# Nanobody designs against a Weeksellaceae DUF6759 domain-containing protein

Target sequence: MKKYLFLTAAASLLSSCNMMNYGVYNRFPKYPSYPGNNNTSVTNTEQEYNELMKTYKPETEAVLNDLLNSTNPNALNTSLVVKNESSCNMVLTVSGNNGFKRIPIGTGKVGYAMLRKGIYTLSANVCRKVYRETMNVNTSQQITLSN

Starting nanobody, numbered sequentially along the chain: QVQLVESGGALVQPGGSLRLSCAASGFTSRILIMRWYRQAPGKEREWVAAIFISSGSTYYEDSVKGRFTISRDDARNTVYLQMNSLKPEDTAVYYCAAVVSLSDSPLDAINWKIHWGQGTQVTVSS

Co-folded model of the target and the binder:
């Protein structure tokens, strides 16, 4: 057997060194906001939003880094991405046994948070409507809220 | 012509140090994040370290925290991985990656394209 046939097979293996990968995370399931029995006005939510914004530090970079690591099944934490497509500022409350966060999200803005994996209740007043959902956060959650 | 060129891979003894370099060209103003990955024989490629270009913030995989340092030469779009206290389990092909945003809006910076280098071999062996 000629050595150049073996080298040809080896050279063929070397020609595949370049790799390109596309990471696209634009999937935002929309959850309708429902009229609730809450007595919260837009003014009350706006006051809470403004107060939280004084000290809030968004976790944008940590979430973007986590989204790029979505192929690591051993991670204890995952990400939450919430787009506010409503006409009002909101405060998203994320509450569960493994954590609690209040995330102020301005009109047309995106909220970013890192969460320990687990079961959470997500709630917000979206303008004059109540959003509330319980979910098992085992992978990155990407949500759009609208009014 | 997007291009990433890694260099600096070598054979080193356990406990030794090594510095990897990644030169990026053709990317200029659209790179969000530079990252290092590694792939050991028979294993999946794994993330090692990241640096956000705008803020300079750095992130590390737990097994390399305190031993590896990612840094950037702002003038050259060149990224470094300083690897100290090397262990046999650090043996892998190390890949540089550039994450480019496909969106003009910071609010939509979750649309990405990842460009990969060819890799450089690091072997830690006594």
């Amino acid at each position: 057997m000629k050595k150049y046939l073996f080298l040809t097979a080896a050279a063929s293996l070397l020609s595949s060194c370049n790799m390109m990968n596309y990471g696209v995370y634009n999937r935002f399931p929309k959850y309708p906001s429902y009229p609730g029995n809450n007595n919260t006005s837009v003014t009350n939510t706006e006051q809470e939003y403004n107060e939280l914004m004084k000290t809030y530090k968004p976790e944008t970079e940590a979430v973007l880094n986590d989204l790029l690591n979505s192929t690591n099944p051993n991670a204890l934490n995952t990400s939450l991405v919430v787009k506010n497509e409503s006409s009002c500022n909101m405060v998203l409350t994320v509450s569960g046994n493994n954590g609690f966060k209040r995330i102020p999200i301005g009109t047309g803005k995106v909220g970013y948070a890192m969460l320990r994996k687990g079961i959470y209740t997500l709630s917000a007043n979206v303008c004059r409507k109540v959003y509330r959902e319980t979910m098992n956060v085992n992978t990155s959650q990407q949500i759009t809220l609208s009014n | 012509q997007v291009q990433l060129v890694e260099s600096g891979g070598a054979l080193v003894q356990p406990g030794g140090s090594l510095r990897l370099s990644c030169a990026a060209s053709g990317f200029t103003s659209r790179i969000l994040i530079m990252r290092w990955y590694r792939q050991a024989p028979g294993k999946e490629r794994e993330w090692v370290a990241a640096i956000f270009i705008s803020s300079g913030s750095t992130y590390y995989e737990d097994s390399v925290k305190g031993r590896f340092t990612i840094s950037r030469d702002d003038a050259r779009n060149t990224v470094y991985l300083q690897m100290n206290s090397l262990k046999p389990e650090d043996t892998a092909v190390y890949y540089c990656a550039a994450v480019v945003s496909l969106s003009d809006s910071p609010l939509d910076a979750i649309n990405w394209k990842i460009h990969w280098g060819q890799g450089t071999q690091v072997t830690v062996s006594s």

All structures and effects on binding described here were computed rather than measured.

## Design 1: position 113

With histidine in place of the binder's Lys113, predicted affinity roughly equalled that of the starting design, which remained the incumbent. This CDR3 lysine had only grazed target Asn21, and histidine found no steady partner. The pose shifted, adding a hydrogen bond from binder Tyr59 but shedding some CDR3 packing.

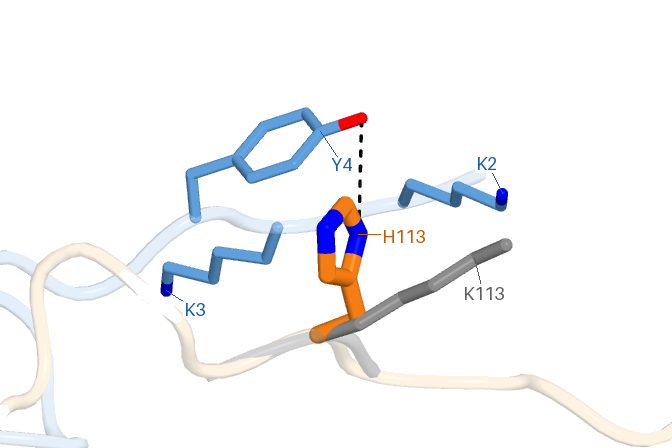
Histidine (orange) in place of Lys113 (gray), with target Lys2, Lys3 and Tyr4 in blue. Throughout, dashed lines are the polar contacts of just the one model drawn; a bond that most other predictions lack is treated as absent in the text.

## Design 2: positions 52 and 111

Asparagine in place of Phe52, with tyrosine in place of Asn111, seemed to hurt predicted binding badly. In CDR2, Phe52 had rested against target Glu61 and Leu64, while Asn111 in CDR3 had skimmed target Gly23 to Tyr25. No reliable pose emerged, and neither replacement could be blamed alone.

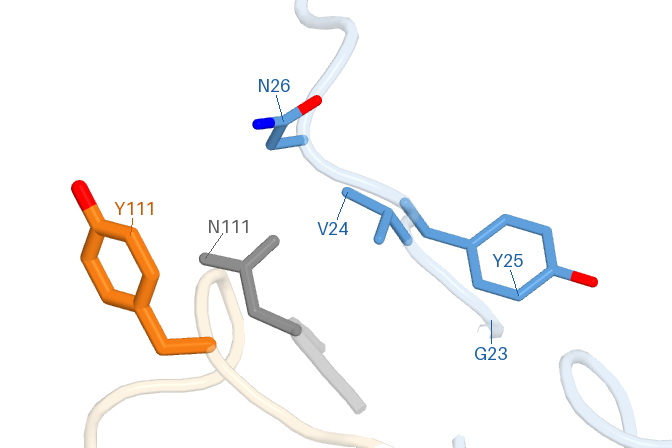
Tyrosine in place of Asn111, overlaid on the earlier pose, with target Gly23 to Asn26.

## Design 3: positions 110 and 114

With lysine in place of Ile110 and asparagine in place of Ile114, the nanobody was predicted to bind more weakly than the incumbent. In CDR3, Ile110 had contacted target Phe28, and Ile114 target Asn21 and Leu68. Polar side chains may suit these largely hydrophobic partners poorly, but the new pose was too uncertain to confirm this.

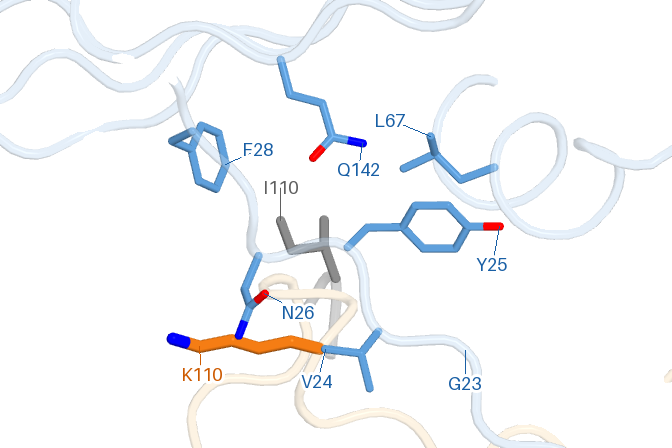
Lysine in place of Ile110, overlaid on the earlier pose, with target Tyr25, Phe28 and Leu67.

## Design 4: positions 107 and 109

Aspartate in place of Leu107, with valine in place of Ala109, was a large gain for predicted binding, and this design became the incumbent. Both CDR3 positions went from marginal contact to hydrogen bonding with target Tyr112 through their backbones. The larger valine also packed against target Thr60, Leu64 and Tyr112, and binder Leu32, Leu102 and Ile110 gained packing, although Tyr59 lost some. The pair probably seated the loop better, but their shares could not be separated.

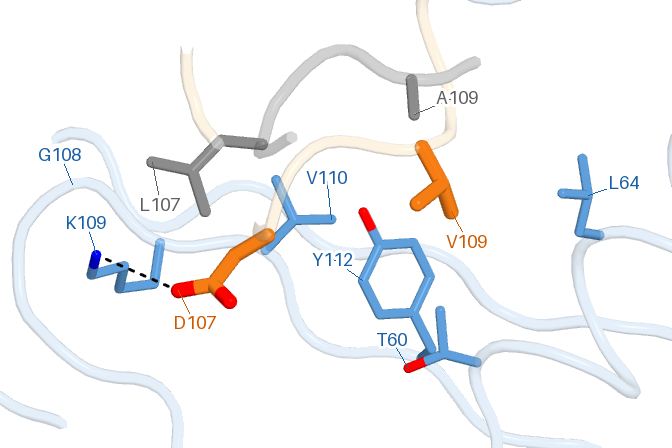
Aspartate in place of Leu107 and valine in place of Ala109, with target Thr60, Leu64, Lys109 and Tyr112.

## Design 5: position 35

With tryptophan in place of Arg35, the binder's modelled hold on the target was far weaker. The CDR1 arginine had lain against target Leu68 and hydrogen bonded to Asn69. A rigid, bulky ring probably cannot mimic that flexible polar reach, though there was no trustworthy pose to inspect.

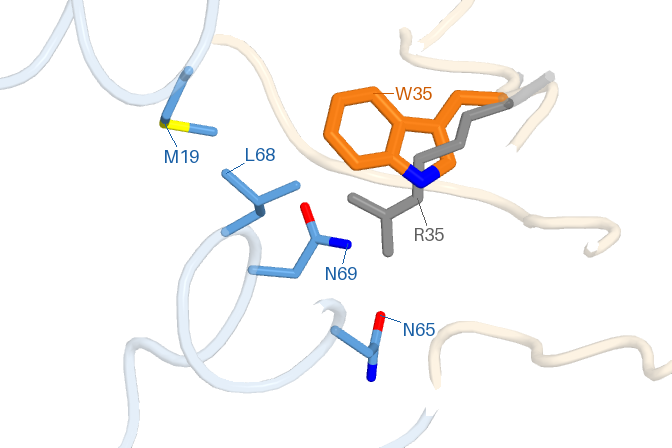
Tryptophan in place of Arg35, with target Met19, Asn65, Leu68 and Asn69.

## Design 6: position 107

The predicted affinity conferred by tryptophan in place of Asp107 trailed that of the incumbent. Both residues bonded to target Tyr112 through the backbone, so the contacts did not explain the drop.

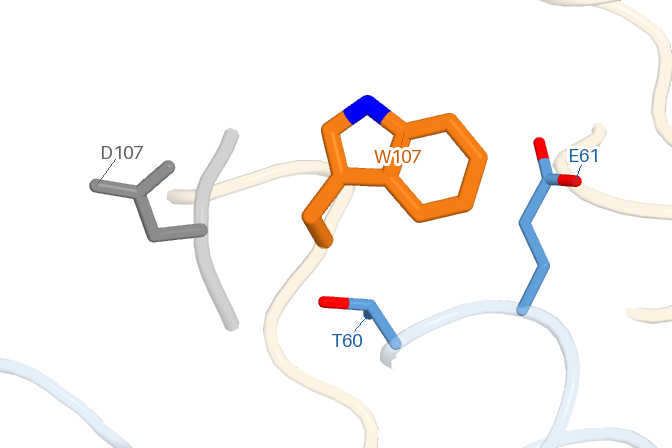
Tryptophan in place of Asp107, with target Thr60 and Glu61.

## Design 7: position 99

Tryptophan in place of Val99 appeared to damage computed binding severely. The small CDR3 valine had sat against target Leu68. The variant could not be placed with confidence, perhaps because this site lacks room for an indole ring.

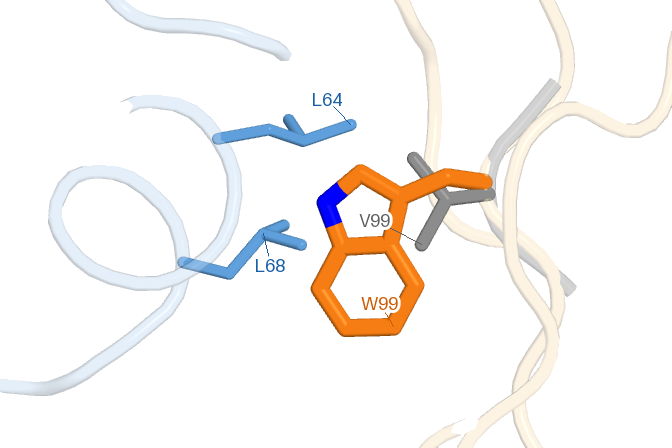
Tryptophan in place of Val99, overlaid on the earlier pose, with target Leu64 and Leu68.

## Design 8: position 110

The binder with phenylalanine in place of Ile110 was expected to bind more weakly than the incumbent. The ring kept target Phe28 and Val81 as partners but traded the target's strand residues Val110 and Tyr112 for Tyr25 and Leu67. Isoleucine's compact, branched shape may fit that strand better.

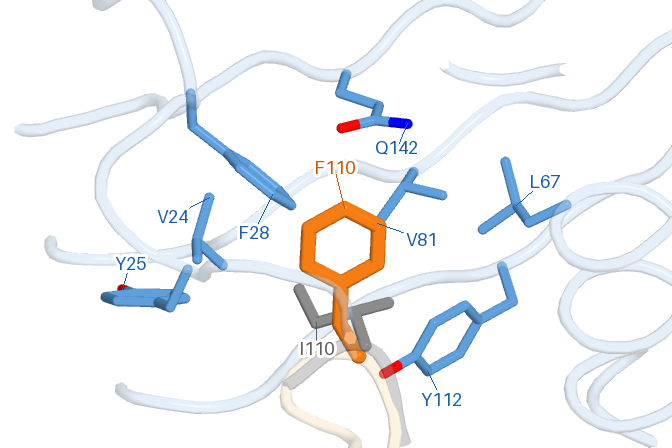
Phenylalanine in place of Ile110, with target Tyr25, Phe28, Leu67, Val81 and Tyr112.

## Design 9: position 55

Asparagine in place of Ser55 was a loss for predicted binding. This CDR2 position still hydrogen bonded to target Glu61, but neighbouring binder Ser57 no longer did, while binder Asp107 gained contacts. These mixed changes offered no clear cause.

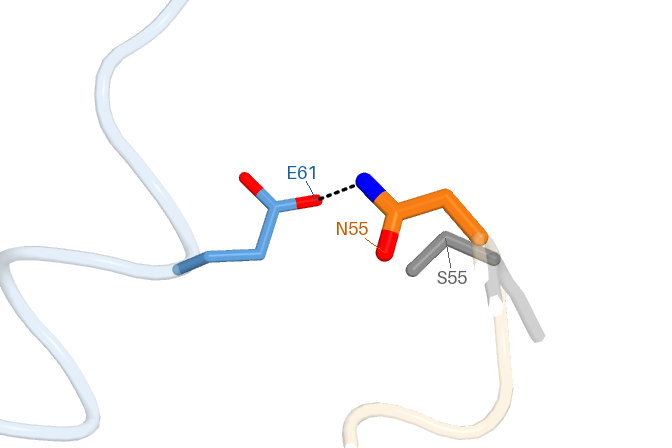
Asparagine in place of Ser55, with target Glu61.

## Design 10: position 112

With leucine in place of Trp112, the binder's computed grip was weaker. The CDR3 tryptophan had packed against target Tyr22, Gly23, Leu64 and Leu68, with a backbone-to-backbone hydrogen bond to Gly23. Leucine hardly reached this patch, the pose moved, and binder Leu32, Leu102 and Asp107 lost contacts. Spanning the site may take an aromatic ring.

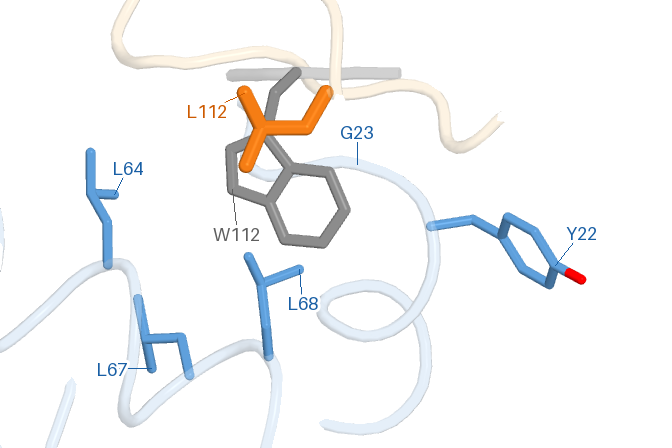
Leucine in place of Trp112, with target Tyr22, Gly23, Leu64 and Leu68.

## Design 11: position 112

The predicted affinity conferred by tyrosine in place of Trp112 exceeded that of the incumbent, and the replacement was carried forward. Tyrosine preserved the tryptophan's packing and backbone bond. Binder Asp107 also gained packing against target Lys109 and a hydrogen bond to the backbone of target Val110. The smaller ring may have covered the patch while letting the loop settle.

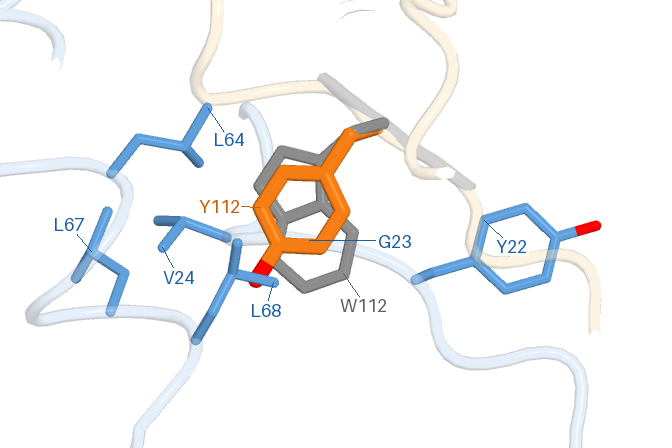
Tyrosine in place of Trp112, with target Tyr22, Gly23, Leu64 and Leu68.

## Design 12: position 107

Tyrosine in place of Asp107 seemed to hurt modelled binding. It still touched target Lys109 and kept the backbone bond to target Tyr112, but lost aspartate's salt bridge to that lysine and its hydrogen bond to the backbone of target Val110. This suggested that the carboxylate mattered more than bulk here.

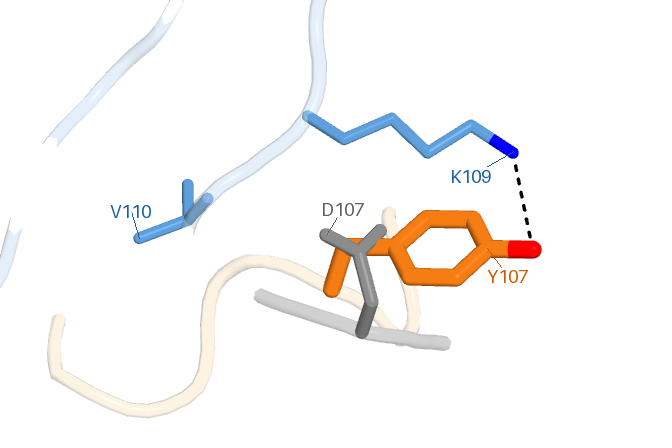
Tyrosine in place of Asp107, with target Lys109 and Val110.

## Design 13: position 33

With serine in place of Ile33, the nanobody was predicted to bind more strongly, and it became the incumbent. The CDR1 isoleucine had contacted target Leu64, whereas serine had no lasting partner. However, binder Arg35 gained a hydrogen bond to target Asn65, and framework Tyr37 gained one to the backbone of target Leu68. At target Glu61, binder Tyr59 gained packing while Ser57 lost its bond. Removing bulk may have let nearby residues approach the target helix.

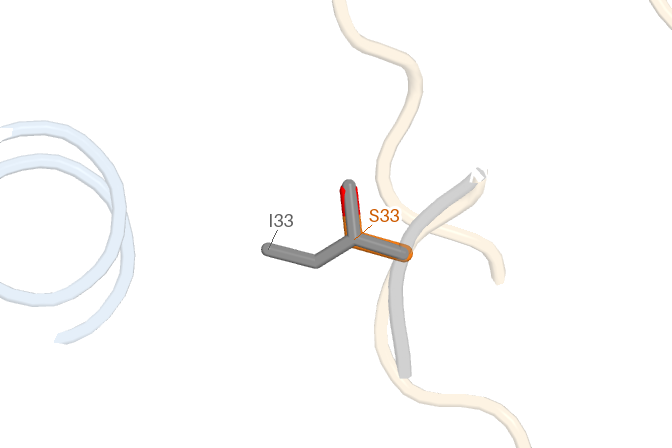
Serine in place of Ile33, with no target residue near enough to draw.

## Design 14: position 110

Leucine in place of Ile110 was a setback for predicted binding. It kept contact with target Tyr112 but left target Val81 for Tyr25 and Phe28, and binder Tyr59, Asp107 and Val109 lost hydrogen bonds. Since the two side chains are isomers, shape evidently mattered beyond hydrophobicity.

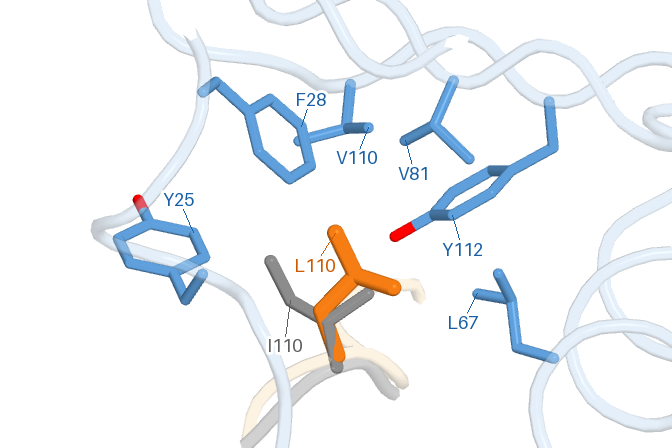
Leucine in place of Ile110, with target Tyr25, Phe28, Val81 and Tyr112.

## Design 15: positions 108 and 111

With glycine in place of Asp108 and serine in place of Asn111, the binder's predicted hold was much weaker. Glycine made a backbone bond to target Tyr112, which aspartate had only brushed, and position 111 had no steady contact before or after. Yet the pose shifted, and binder Leu32, Tyr59 and Asp107 lost interactions. One or both original residues may help to shape CDR3.

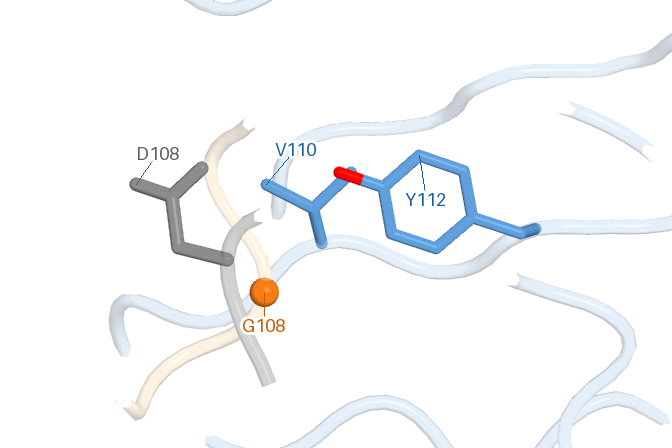
Glycine in place of Asp108, with target Val110 and Tyr112.

## Design 16: positions 59 and 107

With threonine in place of Tyr59 and leucine in place of Asp107, computed affinity fell far behind the incumbent's. The short threonine in CDR2 lost tyrosine's packing and hydrogen bond with target Glu61 and only grazed target Asn65. Leucine kept the backbone bond to target Tyr112 but lost the contacts with target Lys109 and Val110, including the salt bridge. Both losses plausibly contributed.

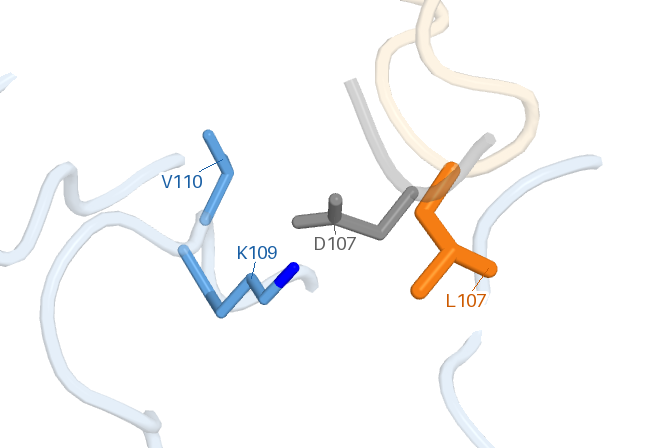
Leucine in place of Asp107, with target Lys109 and Val110.

## Design 17: position 35

Histidine in place of Arg35 appeared to impair predicted binding. It retained the hydrogen bond to target Asn69 but lost target Asn65 and Leu68, and binder Tyr37 and Tyr59 changed partners. Arginine's length and flexibility probably let it bridge these residues.

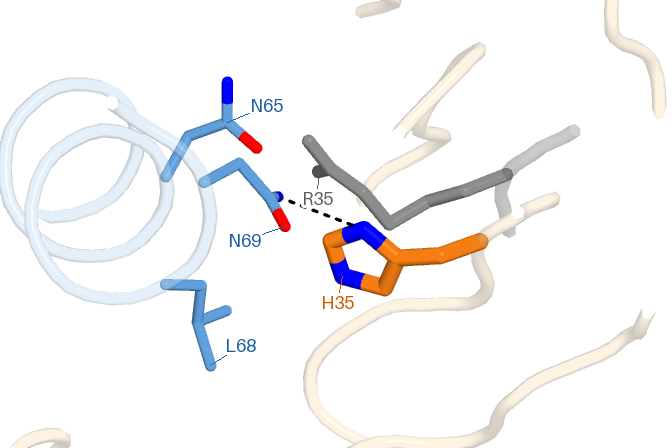
Histidine in place of Arg35, with target Asn65, Leu68 and Asn69.

## Design 18: position 52

With asparagine in place of Phe52, this time alone, the binder was expected to bind more weakly than the incumbent. Phenylalanine had covered Glu61, Leu64 and Asn65 on the target helix, whereas asparagine reached only Glu61. A broad, nonpolar ring seemed the better fit.

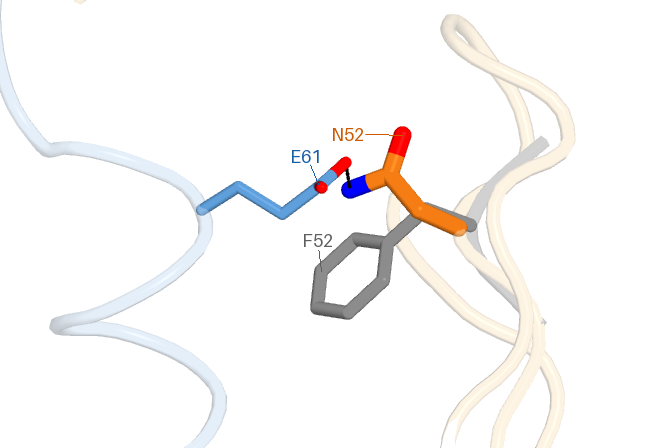
Asparagine in place of Phe52, with target Glu61.

## The best design and what the target wants

Design 13 was the best overall, with far stronger predicted binding than the start and a confidently modelled interface. It carried serine in place of Ile33, aspartate in place of Leu107, valine in place of Ala109 and tyrosine in place of Trp112.

Final sequence: QVQLVESGGALVQPGGSLRLSCAASGFTSRILSMRWYRQAPGKEREWVAAIFISSGSTYYEDSVKGRFTISRDDARNTVYLQMNSLKPEDTAVYYCAAVVSLSDSPDDVINYKIHWGQGTQVTVSS

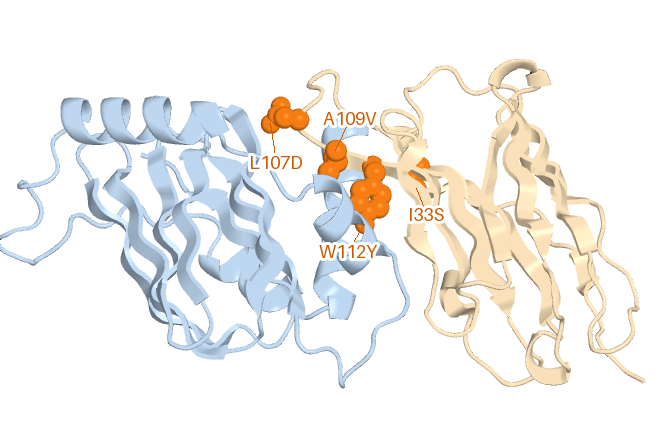
The final complex, with the target pale blue, the binder pale orange and side chains that differ from the start as orange spheres.

The predictions favored a binder that covered the target helix from Thr60 to Leu68 and reached the adjoining strands. Along the helix, that meant a long, hydrogen-bonding Arg35, aromatic Phe52, small residues at binder positions 33, 55 and 99, and an aromatic at 112, preferably tyrosine. Binder Leu32, Tyr37, Tyr59 and Ile114 added support. At the strands, the predictions favored an acidic Asp107 facing target Lys109, with branched Val109 and Ile110 on the binder packed against target Tyr112.

They disfavored tryptophan at binder positions 35, 99 or 107, loss of the charge at 107, histidine at 35, and removal of the ring at 52 or 112. Even leucine or phenylalanine at 110 fared worse, as did changing 108 and 111 together, although that pair made little direct contact.